# Tuning a helical minibinder against a phage transcriptional regulator

The starting design is a 73-residue minibinder with two helices, modelled against a phage transcriptional regulator from Enterobacterales.

Target sequence: MNKMINKNTNNPLSERLNKLIEVKSITKSDMAKICGVTPQSVNGWYIRGSIGKESAIKLADHLNVSVAWILGEGDASIDDLDLPKPELSEKEKLLLKLFNELPESESNELLKTLTEKKYYYDKLLKELLQKKNINKSL

Starting binder: SSRTIQIIIDLFVEMFEEAIIEVLHHLDHDDGDDDDDDKADIIKALSKHRSRIARIDRLIRILRERLEKLKSS

The two are predicted to dock like this:
Amino acid sequence: MNKMINKNTNNPLSERLNKLIEVKSITKSDMAKICGVTPQSVNGWYIRGSIGKESAIKLADHLNVSVAWILGEGDASIDDLDLPKPELSEKEKLLLKLFNELPESESNELLKTLTEKKYYYDKLLKELLQKKNINKSL
Amino acid sequence: SSRTIQIIIDLFVEMFEEAIIEVLHHLDHDDGDDDDDDKADIIKALSKHRSRIARIDRLIRILRERLEKLKSS
Repeated sequence: MNKMINKNTNNPLSERLNKLIEVKSITKSDMAKICGVTPQSVNGWYIRGSIGKESAIKLADHLNVSVAWILGEGDASIDDLDLPKPELSEKEKLLLKLFNELPESESNELLKTLTEKKYYYDKLLKELLQKKNINKSL
Repeated sequence: SSRTIQIIIDLFVEMFEEAIIEVLHHLDHDDGDDDDDDKADIIKALSKHRSRIARIDRLIRILRERLEKLKSS
């Protein structure tokens, strides 16, 4: 018998967490795993309408959203599908700076190369995961 | 310049290495028997991987948008 106590889940945090679940196609269990907490802790966030800063940061990093959006801080609307993005890392900033120093022709060729490399790595990992699963069943 | 291009490629490859290292670690230490704890660890590693890949996809979009602005000005 799984009777959920949802009487106090109509708070602003619960609405934002449910938006994350919908948009990112995750579950409450996924949120617990991302944050390294128990499912009871996640349910507590819904009941209290509050989340610890450490957990909010872990969600933001894993789900590619801003901590401020999760916490309901700033100007971001809950209904806006264009969620705020996290700050660029120092490595990402350096790459962008160097890219901007290149002439247009070199930048175009380099972007093509980076795109091809990403496609190759994505395909390789997918094939390794599929091969591992197939080999296990044999 | 070719040196700048190589630095950018190296940074990009490093981001990919960071994105896949944990997943590859779990694939290498799989003993062949399915353990629910092992599957949970792999799923967690894949979730982190997807998040890191999303950052790389975002970076590529930023680079592409910048290049399109240069062409249109």

The binder lies mainly along the target's C-terminal helices. Its Ile8, Leu11, Phe12, Leu59 and Leu63 gather around the target's Leu95, with salt bridges nearby. All structures and outcomes here come from computation, not from measurement. Each step mutates the reference, meaning the best design so far.

## 1. Position 8

We begin with valine in place of Ile8, which contacts the target's Leu95, Leu98, Phe99 and Leu110. Engineered into the reference, the mutation is predicted to preserve binding. Valine loses Phe99 but keeps the leucines, apparently enough for this hydrophobic patch. The reference stays.

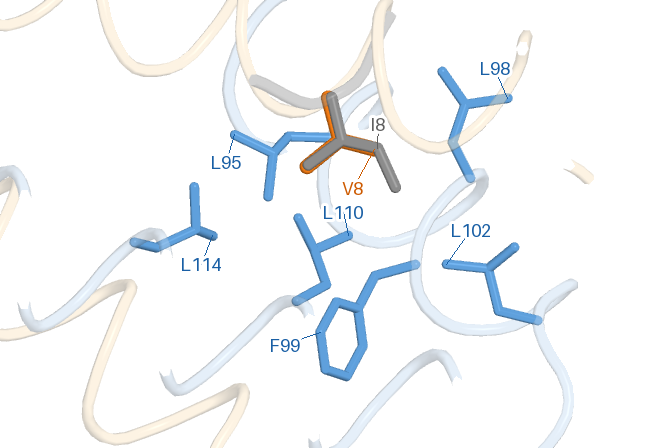
Valine in place of Ile8 near the target's Leu95, Leu98, Phe99 and Leu110, with the old side chain gray, the new one orange and target residues blue. These views use one predicted model apiece and draw its polar contacts as dashes; the text counts only contacts that most of the models share.

## 2. Position 54

Next comes arginine in place of Ala54, which only grazes the target's Asn64. The predicted outcome is no real change in binding. Arginine reaches the target's Asp61 while the binder's Leu11 loses the target's Lys91, and we keep alanine.

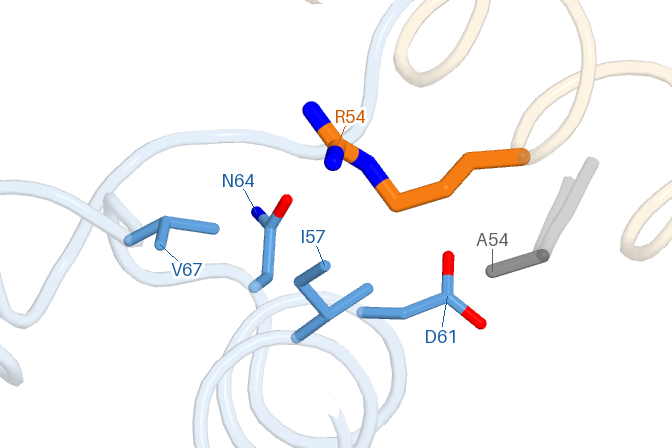
Arginine in place of Ala54, with the target's Asp61 and Asn64.

## 3. Positions 4 and 58

Two changes are made: tryptophan in place of Thr4, and methionine in place of Arg58. Thr4 rests against the target's Leu98 and Leu102, while Arg58 touches its Lys85 and hydrogen-bonds to its Pro86 backbone. The predicted result is a steep decline in binding.

Trp4 retains only Leu98, and Met58 moves to the target's Leu83 and Pro84. Methionine cannot donate arginine's hydrogen bond, and tryptophan may be too bulky, but their effects cannot be separated. Both are dropped.

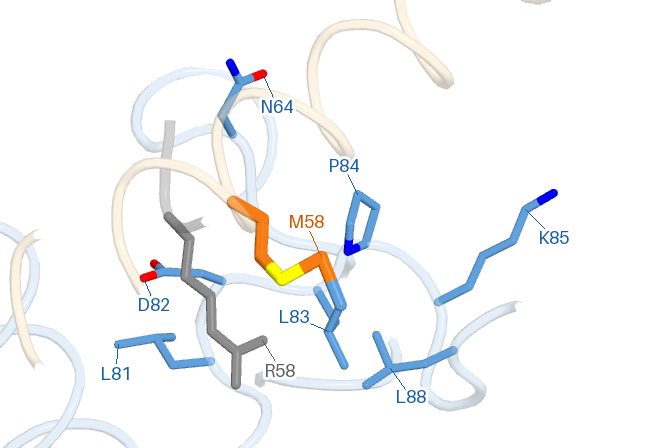
Methionine in place of Arg58, with the target's Leu83, Pro84 and Lys85.

## 4. Positions 24 and 71

This step puts arginine in place of Leu24 and glycine in place of Lys71. Leu24 brushes the target's Leu128, and Lys71 its Glu104 and Asn108. If we introduce both, the model gives much looser binding.

The new residues remain marginal, so their contacts explain little. Glycine may weaken the helix end, or arginine may disturb the binder's own packing. The binder's Leu11 and Met15 also lose the target's Lys91. The reference stands.

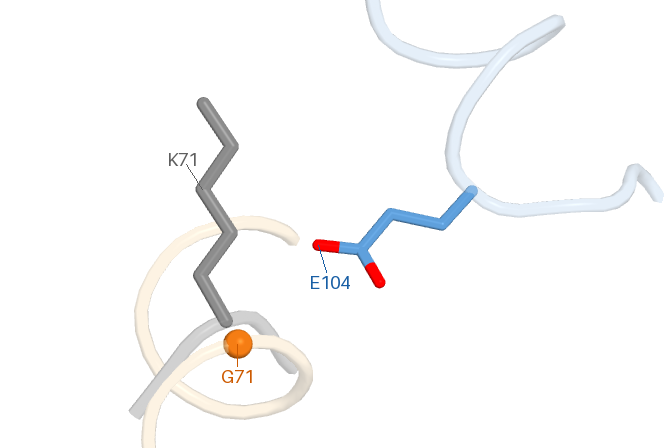
Glycine in place of Lys71 near the target's Glu104, with the old binder overlaid on the new pose.

## 5. Positions 43 and 70

Here we try glutamate in place of Ile43 and lysine in place of Leu70. Neither old residue has a consistent partner on the target. Engineered into the reference, the pair is predicted to tighten binding.

Glu43 forms a salt bridge with the target's Lys136. Lys70 hydrogen-bonds to the target's Ser107 and the backbone of its Phe99 and Leu102, and lies against its Asn100 and Glu104. Lysine's amino group plausibly suits the carbonyls exposed where this target helix ends. Neither mutation is tested alone, and both carry forward into the new reference.

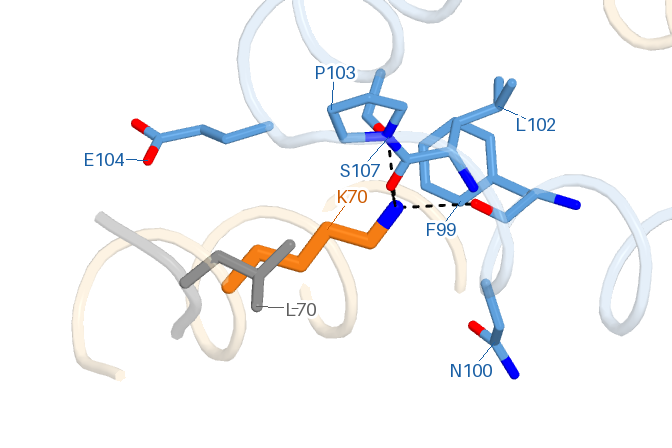
Lysine in place of Leu70, with the target's Phe99, Asn100, Leu102, Glu104 and Ser107.

## 6. Position 40

Now it is glutamine in place of Ala40, which makes no lasting target contact. The computed outcome is essentially unchanged binding. Glutamine finds no partner either, which probably explains it, and alanine stays.

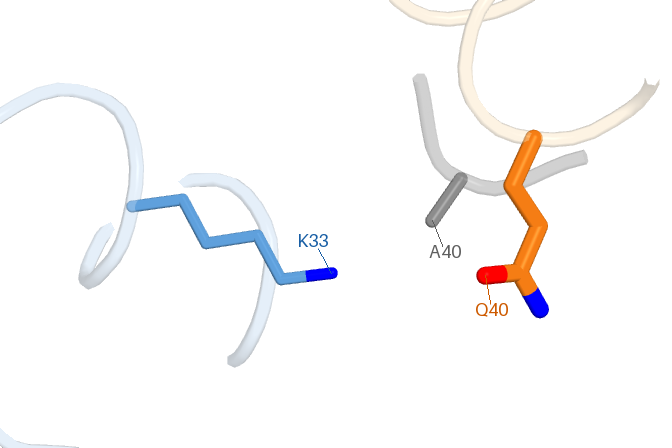
Glutamine in place of Ala40, with the target's Lys33.

## 7. Positions 55 and 58

The binder receives lysine in place of Arg55 and glutamine in place of Arg58. Arg55 hydrogen-bonds to the target's Glu87 backbone and pairs with its Glu92. Arg58 lies along the target's Lys85 and Pro86, bonding to the latter's backbone. Binding is predicted to decline.

Neither replacement holds on to the target, even though lysine keeps the charge. Arginine's reach and broad hydrogen-bonding group probably suit this loop, though either mutation could be responsible. Both arginines stay.

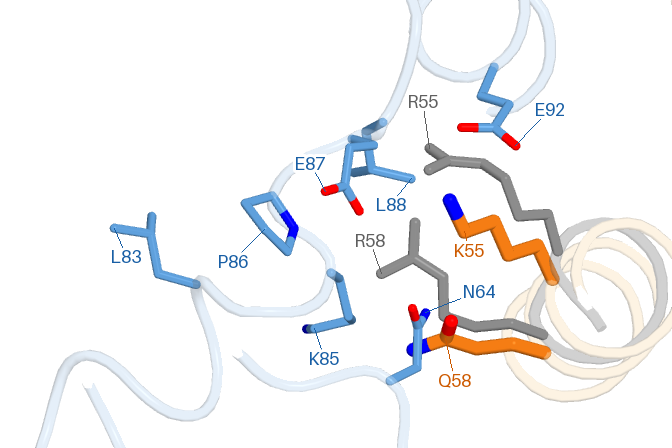
Lysine in place of Arg55 and glutamine in place of Arg58, with the target's Lys85, Pro86, Glu87 and Glu92.

## 8. Position 54

We return to arginine in place of Ala54, which has no regular target contact in this reference. If we introduce it, the model shows steady binding. This time arginine also lacks a lasting partner, suggesting its earlier contact was incidental. It is not kept.

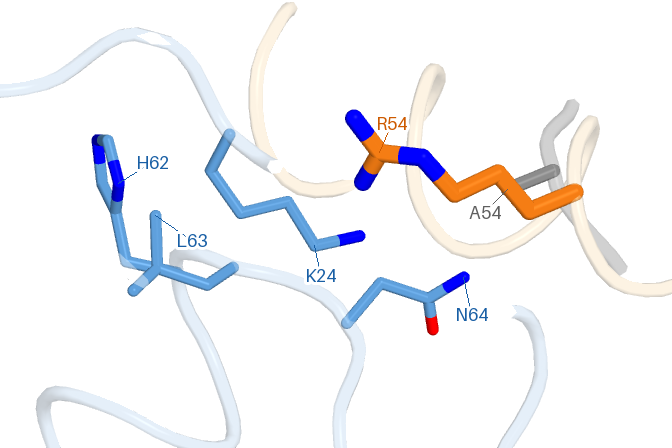
Arginine in place of Ala54, with the target's Lys24, His62, Leu63 and Asn64.

## 9. Positions 7 and 40

This pair is threonine in place of Ile7, which touches the target's Leu98, and glutamine in place of Ala40, which has no partner. Together they are expected to preserve binding. Thr7 still meets Leu98 and Gln40 remains free, so a smaller branched side chain seems sufficient at position 7. The reference is unchanged.

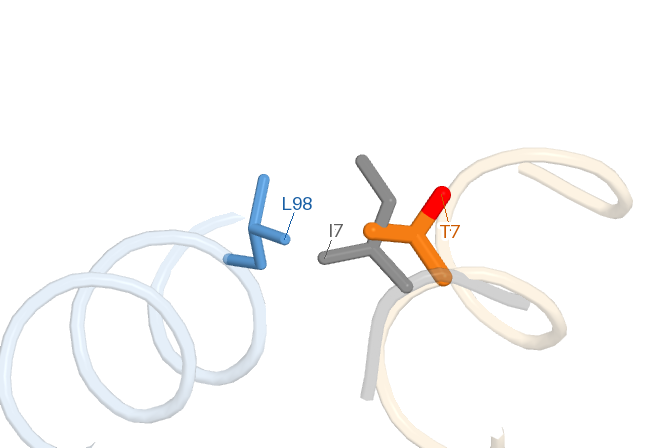
Threonine in place of Ile7, with the target's Leu98.

## 10. Positions 27 and 64

We put methionine in place of both Leu27 and Arg64. Leu27 contacts the target's Leu129, Lys132 and Ile134, and Arg64 its Leu111. The predicted outcome is little change in binding.

Met27 settles against the target's Leu128 and Lys132. Met64 keeps Leu111, suggesting that arginine's carbon chain supplied that contact. The binder's Glu43 loses its salt bridge to the target's Lys136 without evident net cost. Neither mutation is adopted.

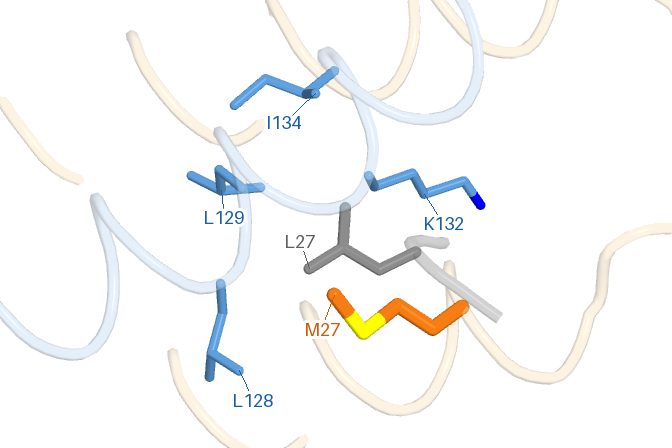
Methionine in place of Leu27, with the target's Leu128, Leu129, Lys132 and Ile134.

## 11. Positions 27 and 57

The changes are phenylalanine in place of Leu27 and glycine in place of Asp57. Leu27 has the partners just described, and Asp57 forms a salt bridge with the target's Lys118. The modelled result is a decline in binding.

Phe27 contacts the target's Leu128, Leu129 and Lys132, while Gly57 hardly reaches Lys118. The binder's Glu43 bridge breaks too, but step 10 tolerated that. Losing the Asp57 bridge and putting flexible glycine in a helix are plausible causes, though phenylalanine may contribute. Both mutations are discarded.

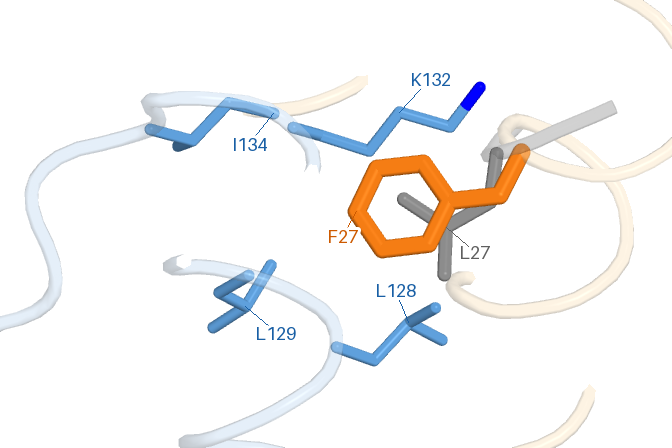
Phenylalanine in place of Leu27 near the target's Leu128, Leu129, Lys132 and Ile134, with the old binder overlaid on the new pose.

## 12. Position 54

Here is asparagine in place of Ala54, which remains without a partner. If we introduce it, predicted binding holds steady. Asparagine does not engage the target either, so the position appears peripheral. Alanine stays.

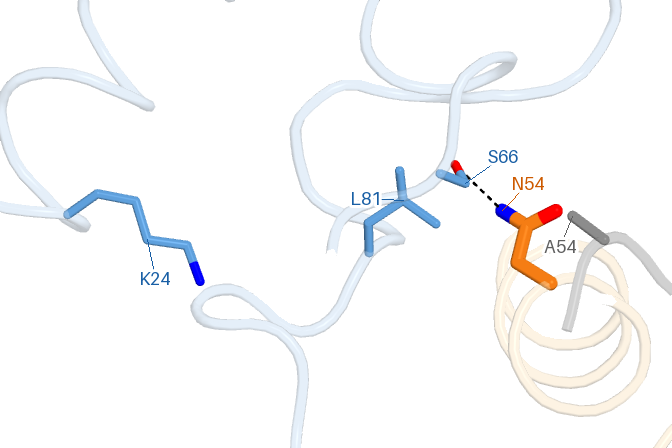
Asparagine in place of Ala54, with the target's Lys24, Ser66 and Leu81.

## 13. Position 14

We try tryptophan in place of Glu14, which forms a salt bridge with the target's Lys91. Engineered into the reference, it is predicted to maintain binding. The ring lies against Lys91, perhaps compensating for the bridge, or perhaps the bridge contributes little. We keep glutamate.

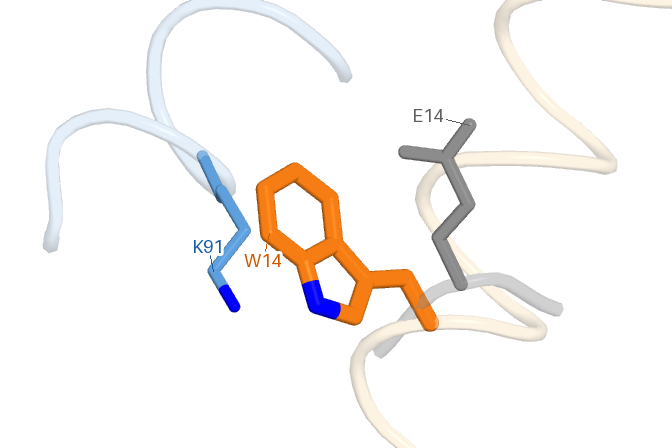
Tryptophan in place of Glu14, with the target's Lys91.

## 14. Position 16

The mutation is leucine in place of Phe16, which sits against the target's Lys118 and Tyr121. The predicted outcome is a gain in binding.

Leucine keeps those partners and adds the target's Lys117. The binder's Val13 now reaches Lys117 too, and its Glu17 and Ile20 meet Tyr121. The smaller side chain probably lets the helices settle closer together. This becomes the reference.

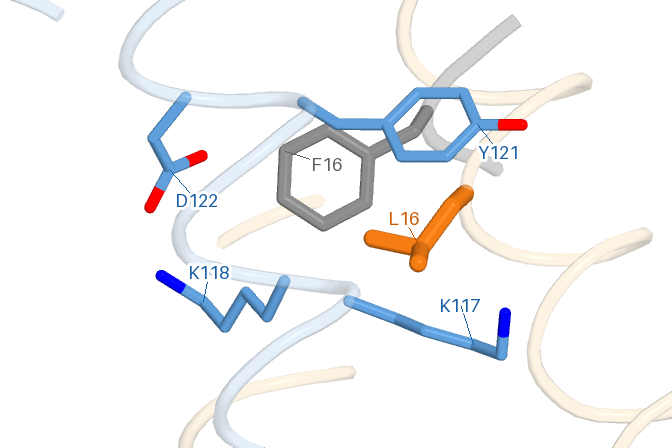
Leucine in place of Phe16, with the target's Lys117, Lys118 and Tyr121.

## 15. Positions 16 and 63

Two changes are made: tyrosine in place of Leu16, and isoleucine in place of Leu63. Leu16 contacts the target's Lys117, Lys118 and Tyr121, and Leu63 its Leu95, Leu96, Phe99 and Leu111. Binding is expected to weaken.

Tyr16 keeps Tyr121 and hydrogen-bonds to the target's Asp122, but leaves both lysines. Ile63 loses Leu95, as does the binder's Phe12. A ring at position 16 may again prevent a close fit, or isoleucine's branching may suit the core poorly. The pair does not tell us which, and both leucines stay.

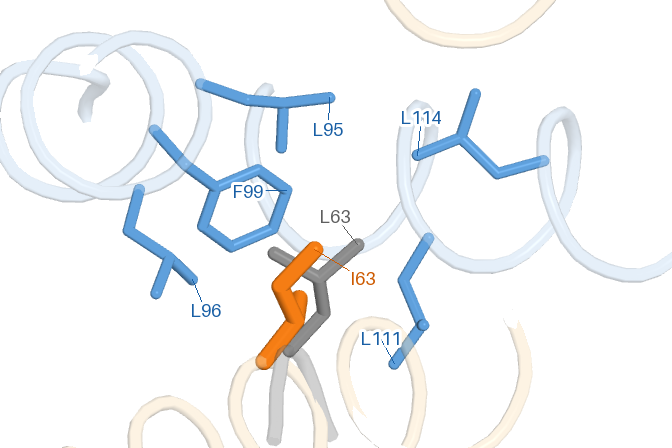
Isoleucine in place of Leu63, with the target's Leu95, Leu96, Phe99 and Leu111.

## 16. Position 14

This step puts glutamine in place of Glu14, the salt-bridge partner of the target's Lys91. If we introduce it, the model gives much the same binding. Glutamine hydrogen-bonds to Lys91, and like tryptophan it suggests that the charge is dispensable. The reference stays.

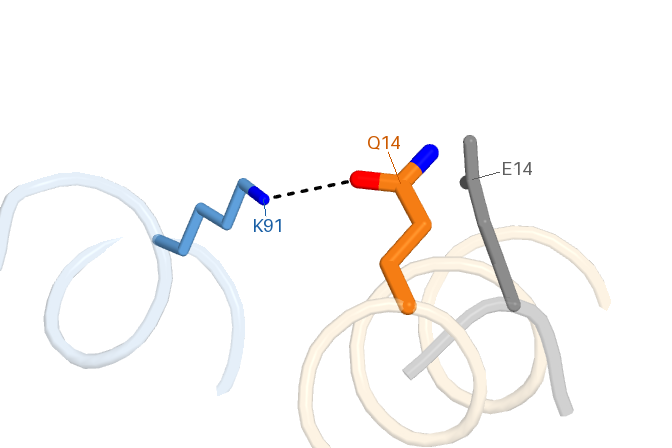
Glutamine in place of Glu14, with the target's Lys91.

## What this target wants

The best design comes from step 14 and carries Leu16, Glu43 and Lys70. It is predicted to bind better than the starting design, with a confidently modelled interface.

Final binder: SSRTIQIIIDLFVEMLEEAIIEVLHHLDHDDGDDDDDDKADIEKALSKHRSRIARIDRLIRILRERLEKKKSS

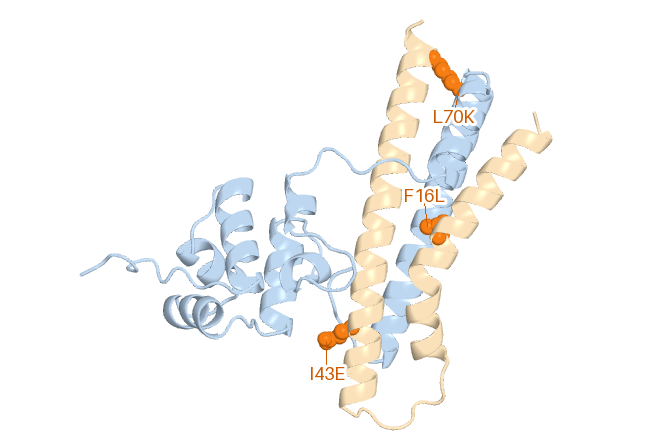
The final complex, with the target pale blue, the binder pale orange and side chains that differ from the start as orange spheres.

The predictions favor a hydrophobic center, with binder positions 8, 11, 12, 59 and 63 covering the target's Leu95 and its neighbors. At binder position 16, leucine is preferred to phenylalanine against the target's Lys117, Lys118 and Tyr121.

Around that center, they favor polar binder residues with specific partners: Lys70 at the target's helix end near Phe99 and Leu102, arginines at 55 and 58 along its Pro86 loop, and Asp57 opposite its Lys118. The binder's Glu43 came with Lys70, but its bridge appears less essential. The evidence for all of these comes from paired mutations.

Binder positions 7, 14, 40 and 54 tolerate the substitutions tried, as do valine at 8 and methionines at 27 and 64. The models argue for caution with glycine in the binder's second helix, bulky rings at 4 or 16, arginine at 24 and isoleucine at 63, each of which appears in a pair predicted to weaken binding.